User: The target is methylmalonyl-CoA mutase, possibly just one domain of it.

Target sequence: MMKVLVAKLGLDGHDRGALLLCKALREEGFDVIYTGLFATPEKVVDIAIKEKVDLIAMSLLDGSHMELFPKVAQLLKEKNLDIPLVGGGIIPEEDRVKLSELYRITGNFGPGTPLKKIVEHIKSRVLEKKFKNST

Starting minibinder sequence: GLSLKEILAKLKEKLEDNKRGIKYAILYYFKLKRKLKKRQREGFGDDNQEVKFLKEDMVQTPINVIIMIARYFRTLEEYKENLKKYNQ

The predicted pose of the binder on its target:
């Protein structure tokens, strides 16, 4: 059973979308861990290691995503962990491009993106990693 | 560490990132308002799930804009302090 960490970072008090995503992922057969509100990048990485997660889905609507999302990626790199990262929140298009190209943080979905689209993206990222050593 | 010149460059980039984010969030707020008005004109009331979500986002988004603005000015103060040191 694949395990997904759903993380809310920064000072963003929006938890409804994260909880709905957790429910949708559980319905798709994932084991889902939720950080709660106001997680730091360090807490996110600590939980990801402890729980041996297969993917981290990060959400942030307070505008600090260009600081906090790369910090998660940096901490994982420092620990030699190759865990797929998916982002979401109020993320301008220029920022989405930078997050994907510089840090391989993908998705970067805006508010109002259908849950099905987000879940499908997460599934594809988990499957991509699962098959990386199959060739 | 970073040199003062490198610190100034990073702070300037953070200011530009924050400003872009603030603009995008303000535009998103007006998109929410437009969408809410459209749904209300179509006859959907406060017991409709989409209307509830739109109203919740319209409350929370200004709060996040305030957070972004506060962070912008804190970063600007840090930039000014480092610029003063660099010019000494």
């Amino acid at each position: 059973m694949m395990k997904v960490l759903v993380a809310k970072l920064g000072l963003d008090g929006h938890d409804r979308g994260a909880l709905l995503l957790c429910k949708a992922l559980r319905e798709e057969g994932f084991d889902v861990i939720y950080t709660g509100l106001f997680a730091t990048p360090e807490k996110v990485v600590d939980i990801a290691i402890k729980e041996k997660v297969d993917l981290i889905a990060m959400s942030l609507l307070d505008g600090s995503h260009m600081e906090l999302f790369p910090k998660v990626a940096q901490l994982l790199k420092e620990k030699n962990l190759d865990i797929p990262l998916v982002g979401g929140g109020i993320i301008p298009e220029e920022d989405r491009v930078k997050l994907s190209e510089l840090y391989r943080i993908t998705g970067n979905f805006g508010p109002g993106t259908p849950l099905k689209k987000i879940v499908e993206h997460i599934k594809s990222r988990v499957l991509e990693k699962k098959f990386k050593n199959s060739t | 560490g970073l040199s003062l010149k490198e610190i100034l460059a990073k702070l300037k980039e953070k200011l530009e990132d924050n400003k872009r984010g603030i603009k995008y969030a303000i535009l998103y707020y007006f998109k929410l308002k437009r969408k809410l008005k459209k749904r209300q004109r179509e006859g959907f009331g406060d017991d409709n799930q989409e209307v509830k979500f739109l109203k919740e986002d319209m409350v929370q988004t200004p709060i996040n804009v305030i957070i972004m603005i506060a962070r912008y000015f804190r970063t600007l103060e840090e930039y000014k302090e480092n610029l003063k040191k660099y010019n000494q």

All structures here, and the effects of every mutation, are inferred from computational predictions rather than measured.

What happens with Glu13→Tyr in the binder's first helix and Asn64→Gly in its second?

Advisor: The design underperforms the starting baseline in silico and cannot be placed reliably on the target. Glu13 had no stable contact, but Asn64 hydrogen-bonded to the target's Asp12 and Leu61 backbone. Glycine cannot make those side-chain bonds, a plausible cause.

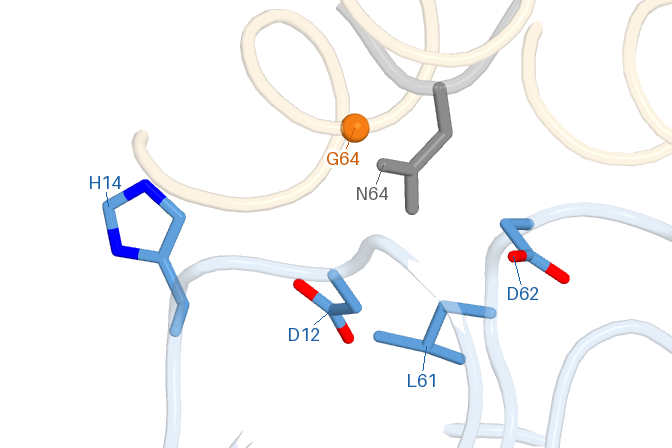
Asn64→Gly near Asp12, His14, Leu61 and Asp62, with the old side chain gray, the new orange and target residues blue. Throughout, dashed lines are the polar contacts of just the one model drawn; a bond that most other predictions lack is treated as absent in the text.

User: What about Asp17→Asn and Tyr24→Ala, both in the first helix?

Advisor: Together they are predicted to boost binding, and they enter the baseline. Asn17 still touches the target's Met66 without putting a negative charge near its Asp95. Ala24 keeps only Pro92 of tyrosine's target partners, while the binder's Tyr28 picks up Ile90. Either charge relief or reduced bulk could be responsible.

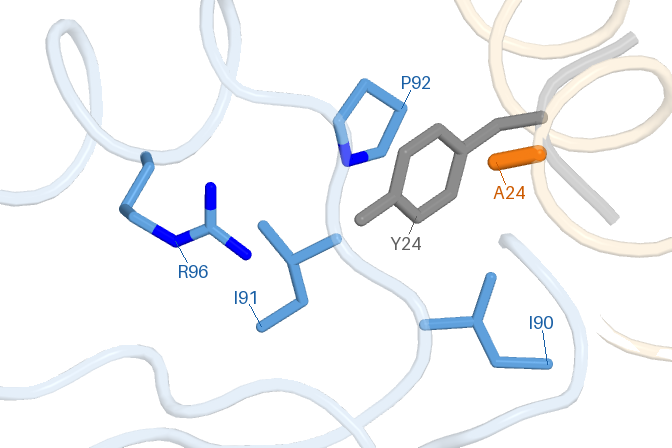
Tyr24→Ala beside the target's Ile90, Ile91 and Pro92.

User: And Gln60→Asp with Asn64→Asp, in the second helix?

Advisor: That is a predicted loss, with no dependable binding pose. Gln60 lay against the target's Gly13 and His14, and Asn64 bonded to its Asp12, His14 and Leu61 backbone. Aspartates cannot donate hydrogen bonds and are probably repelled by the target's Asp12 and Asp62.

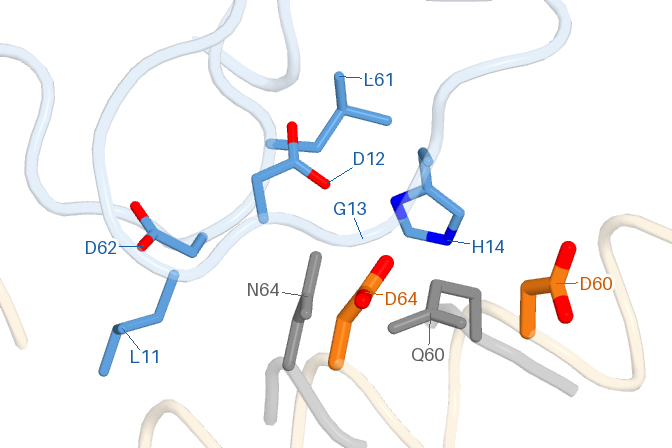
Gln60→Asp and Asn64→Asp near the target's Asp12, His14 and Asp62.

User: How do Arg20→Lys and Glu56→Asp fare?

Advisor: They are predicted to diminish binding. Lys20 retains the salt bridges to the target's Glu94 and Asp95, and Asp56 still pairs with its Arg16. Some packing disappears, at position 20 against target Glu94 and at binder Met68 against target Gly63, so charge alone may not suffice.

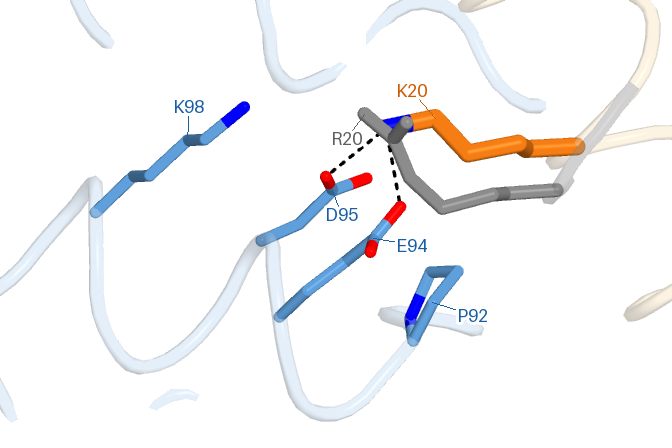
Arg20→Lys with the target's Glu94 and Asp95.

User: What of Lys14→Asn and Asp57→Asn?

Advisor: The pair underperforms in silico. Asn14 loses lysine's contact with the target's Glu67, while Asn57 hydrogen-bonds to target His14, which aspartate only grazed. The new bond apparently does not offset the lost contact or altered charges.

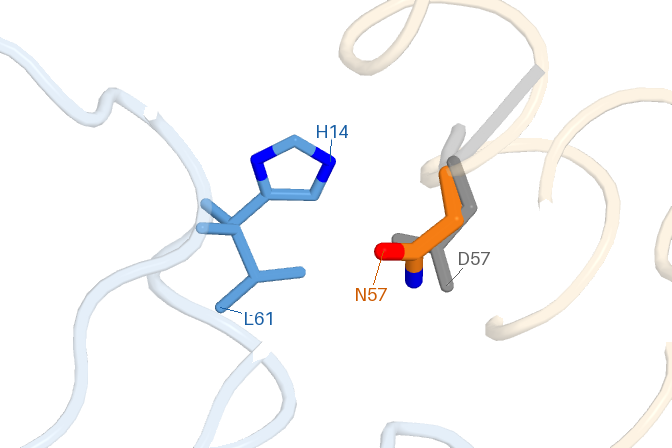
Asp57→Asn near the target's His14 and Leu61.

User: Suppose the second helix takes Glu56→Arg and Arg71→Met?

Advisor: Predicted binding diminishes. Arg56 trades the salt bridge with target Arg16 for one with Asp15. Met71 merely brushes the target's Ser64, lacking the charge and donor groups with which arginine held target Asp62 and its backbone.

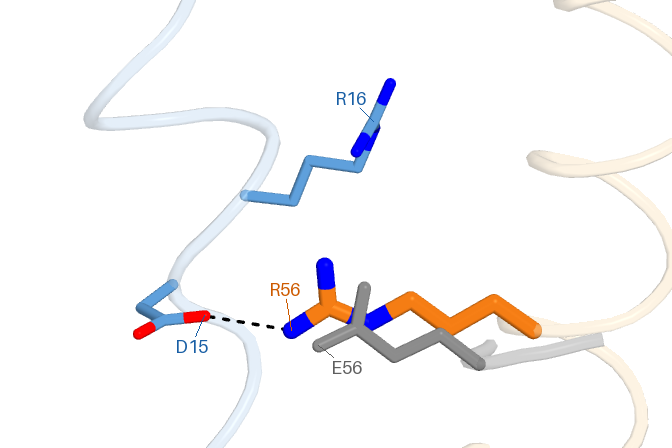
Glu56→Arg with the target's Asp15 and Arg16.

User: And Lys14→His with Met68→Lys?

Advisor: A large predicted loss follows, and the pose becomes uncertain. Lys14 rested on the target's Glu67, and Met68 covered its Asp62 and Gly63. Histidine's shorter reach or a buried lysine charge might be to blame.

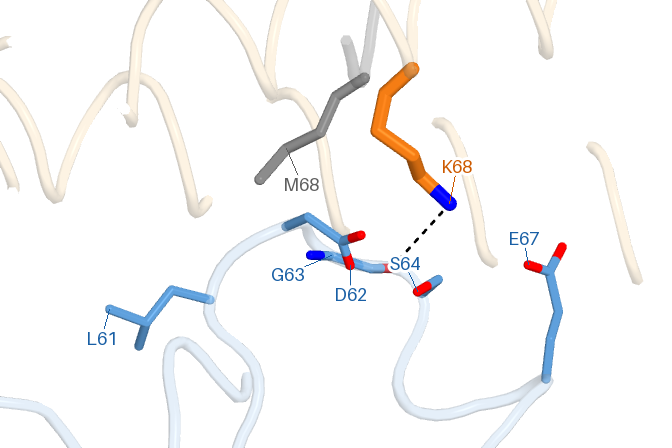
Met68→Lys near the target's Asp62 and Gly63.

User: What comes of Arg20→Thr and Gln60→Leu?

Advisor: This design underperforms badly in silico, with no reliable placement. Threonine cannot replace arginine's salt bridges to the target's Glu94 and Asp95, and leucine puts a nonpolar tip where glutamine met target Gly13 and His14. Either could matter.

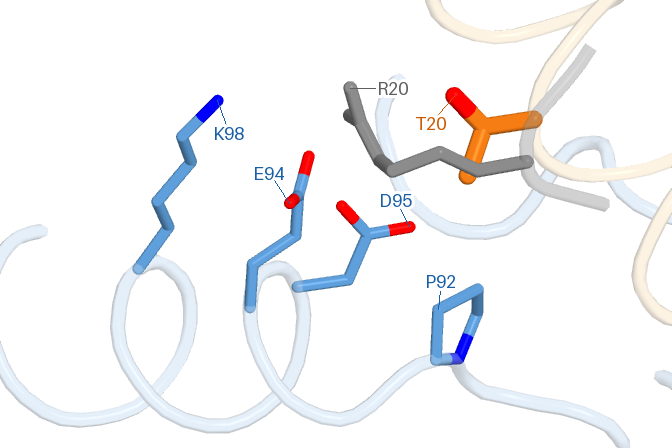
Arg20→Thr near the target's Glu94 and Asp95.

User: What does Ala25→His do in the first helix?

Advisor: It is predicted to boost binding greatly and joins the baseline. Alanine hardly reached the target's Ile90, whereas histidine lies against it and hydrogen-bonds to the target's Leu61 backbone, seemingly filling a gap. In the second helix, Asp57 gains a salt bridge to target Arg16 and Gln60 bonds to target Asp12, though Asn64 loses its bond to target His14.

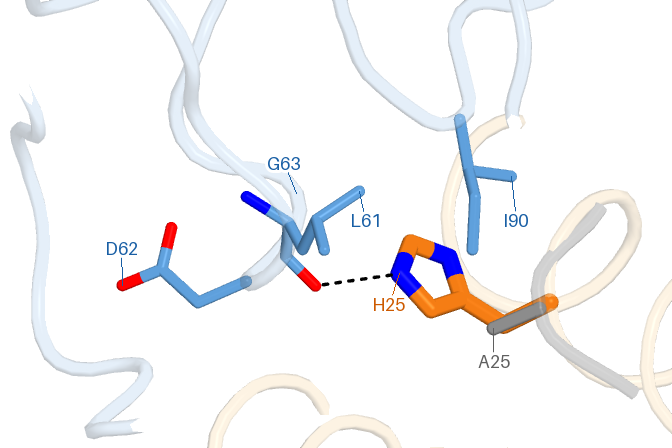
Ala25→His with the target's Leu61 and Ile90.

User: How about Ala24→Ser and Glu56→Tyr?

Advisor: The result is a large predicted loss. Ser24 only skims the target's Pro92, where alanine sat snugly. Tyr56 reaches target His14 and Asp15 but gives up the Arg16 salt bridge. The binder's Asp57 also loses target Arg16, and Gln60 its bond to target Asp12, suggesting a wider disturbance.

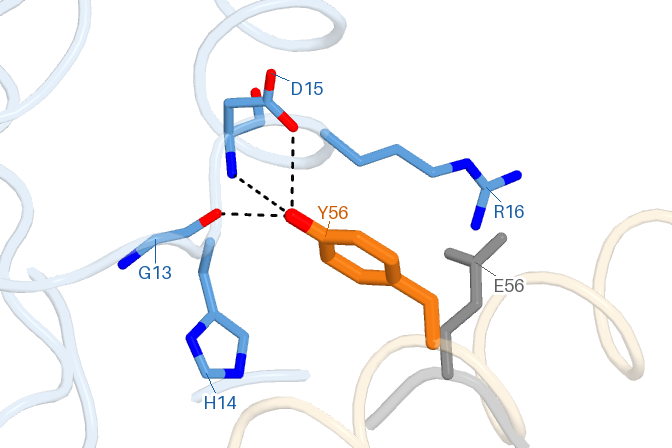
Glu56→Tyr near the target's His14, Asp15 and Arg16.

User: And Lys14→Leu with Phe53→Gln?

Advisor: In silico, they underperform. Leu14 still touches the target's Glu67, but without a complementary charge. Gln53, in the second helix, hydrogen-bonds to target Arg16 and leaves Leu20. The binder's Asp57 loses its salt bridge to that arginine, which may contribute.

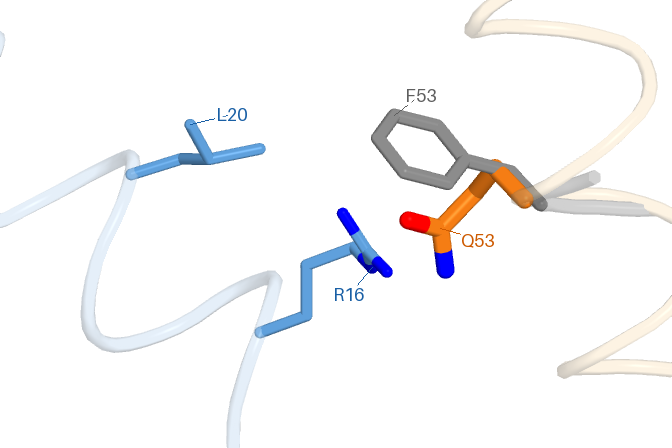
Phe53→Gln beside the target's Arg16 and Leu20.

User: What about Asn17→Phe and Asp57→Thr?

Advisor: These are predicted to diminish binding. Phe17 keeps the contact with target Met66, but neutral Thr57 cannot form a salt bridge with target Arg16. That may outweigh the new contacts the binder's Gln49 and Lys52 make with the arginine.

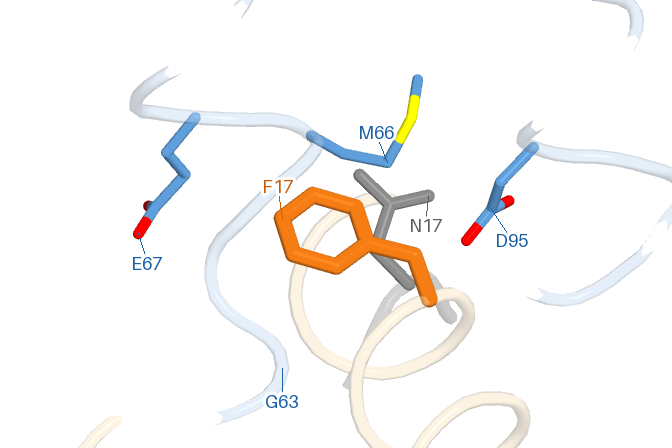
Asn17→Phe near the target's Met66 and Glu67.

User: How does Glu56→Lys with Arg71→His turn out?

Advisor: Predicted binding diminishes sharply. Lys56 pairs with the target's Asp15 instead of Arg16, and the shorter His71 loses hold of target Asp62 and Ser64. The binder's Asp57 and Gln60 also lose their bonds to target Arg16 and Asp12, so the damage seems to spread along the helix.

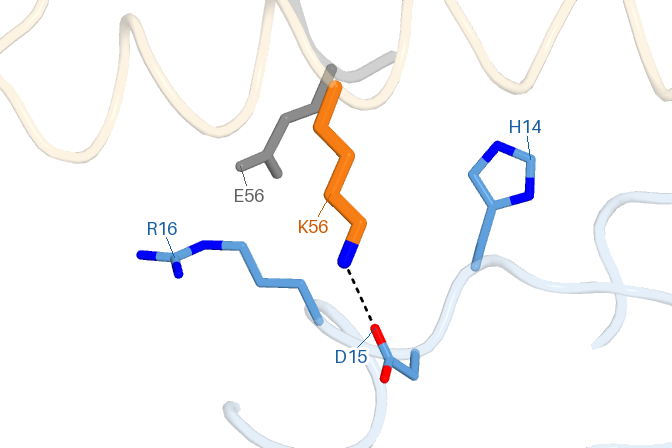
Glu56→Lys with the target's Asp15 and Arg16.

User: And Gln60→Gly with Met68→Ala?

Advisor: They give a predicted loss. Gly60 forfeits the hydrogen bond to target Asp12 and scarcely meets His14, while Ala68 no longer covers target Asp62 and Gly63. Both appear too small to fit against these loops.

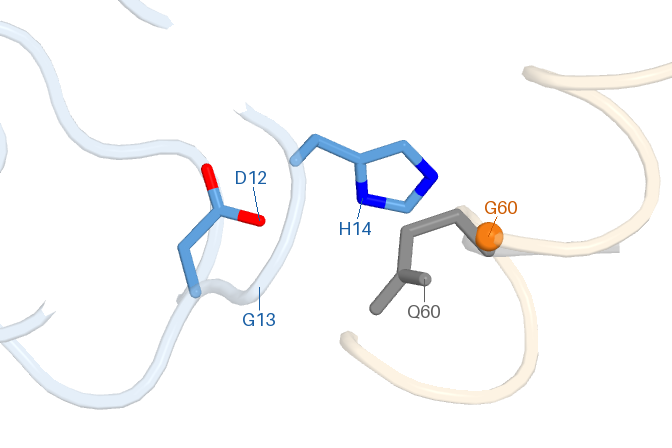
Gln60→Gly near the target's Asp12 and His14.

User: What happens with Gly21→Ser and Phe53→Asp?

Advisor: The design outperforms in silico and becomes the baseline. Ser21, in the first helix, meets the target's Gly63, where glycine had only grazed Pro92. Asp53 gives up target Leu20 but adds a salt bridge to Arg16. Added packing and matched charge are both plausible, and their effects cannot be separated.

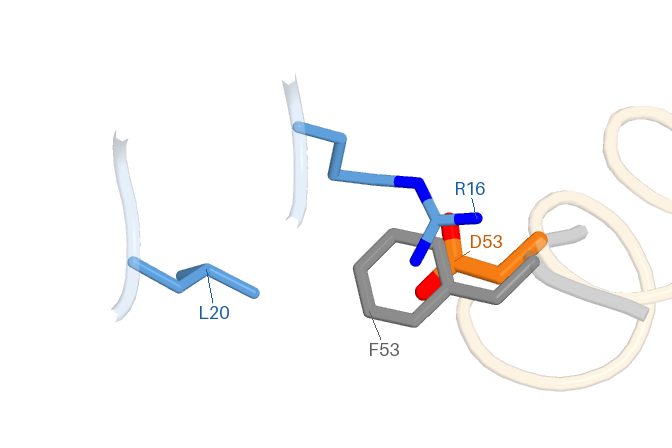
Phe53→Asp beside the target's Arg16 and Leu20.

User: What about Asn17→Val?

Advisor: Predicted binding is essentially unchanged, so Asn17 stays. Valine keeps the contact with target Met66 but drops a hydrogen bond to Glu67. The binder's Lys14 forms a salt bridge with that glutamate, perhaps compensating.

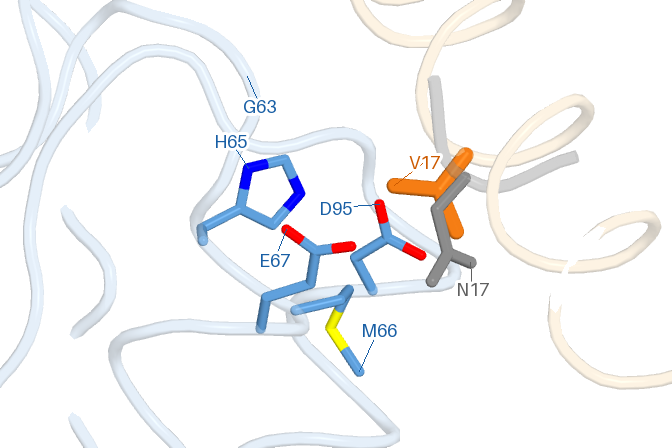
Asn17→Val near the target's Met66 and Glu67.

User: And Gln60→Glu with Asn64→Val?

Advisor: The pair underperforms in silico. Both positions lose their hydrogen bonds to target Asp12, and Val64 also loses the bond to the target's Leu61 backbone. Neither new side chain is a donor, and glutamate likely repels Asp12.

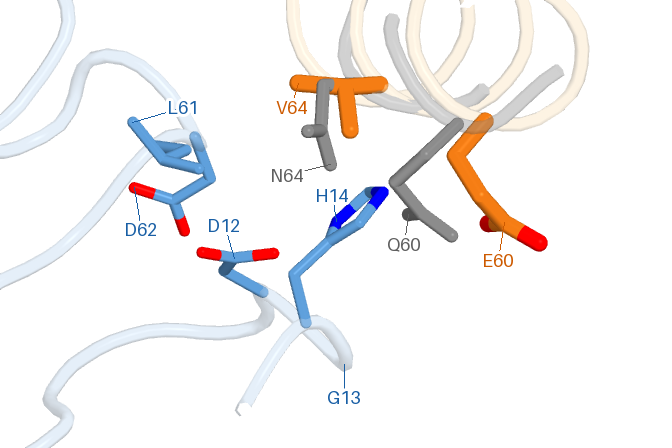
Gln60→Glu and Asn64→Val near the target's Asp12, His14 and Leu61.

User: Which design is best overall?

Advisor: The one carrying Asp17→Asn, Gly21→Ser, Tyr24→Ala, Ala25→His and Phe53→Asp. It far outperforms the start in silico, with a confidently modelled interface.

Its sequence is: GLSLKEILAKLKEKLENNKRSIKAHILYYFKLKRKLKKRQREGFGDDNQEVKDLKEDMVQTPINVIIMIARYFRTLEEYKENLKKYNQ

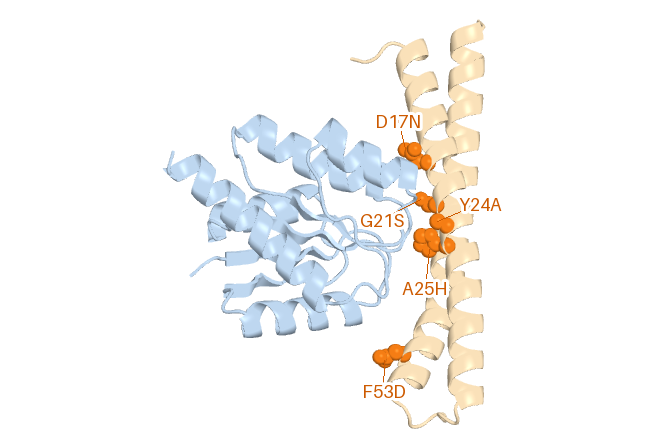
The final complex, with the target pale blue, the binder pale orange and side chains that differ from the start as orange spheres.

User: What does this target want from a binder?

Advisor: On the first helix, the predictions most clearly favor His25, which rests on target Ile90 and bonds to the Leu61 backbone. They also favor small residues at 21 and 24, Arg20 facing target Glu94 and Asp95, and Lys14 by target Glu67. At 17, neutral asparagine and valine serve about equally against target Met66.

On the second helix, they favor acidic Asp53, Glu56 and Asp57 around target Arg16, the amide donors Gln60 and Asn64 at target Asp12, Met68 over target Gly63, and Arg71 reaching target Asp62.

They argue against acids or loss of donors at 60 and 64, basic or aromatic residues at 56, and shorter or uncharged replacements at 14, 20 and 71. Most mutations came in pairs, so these individual preferences remain inferences.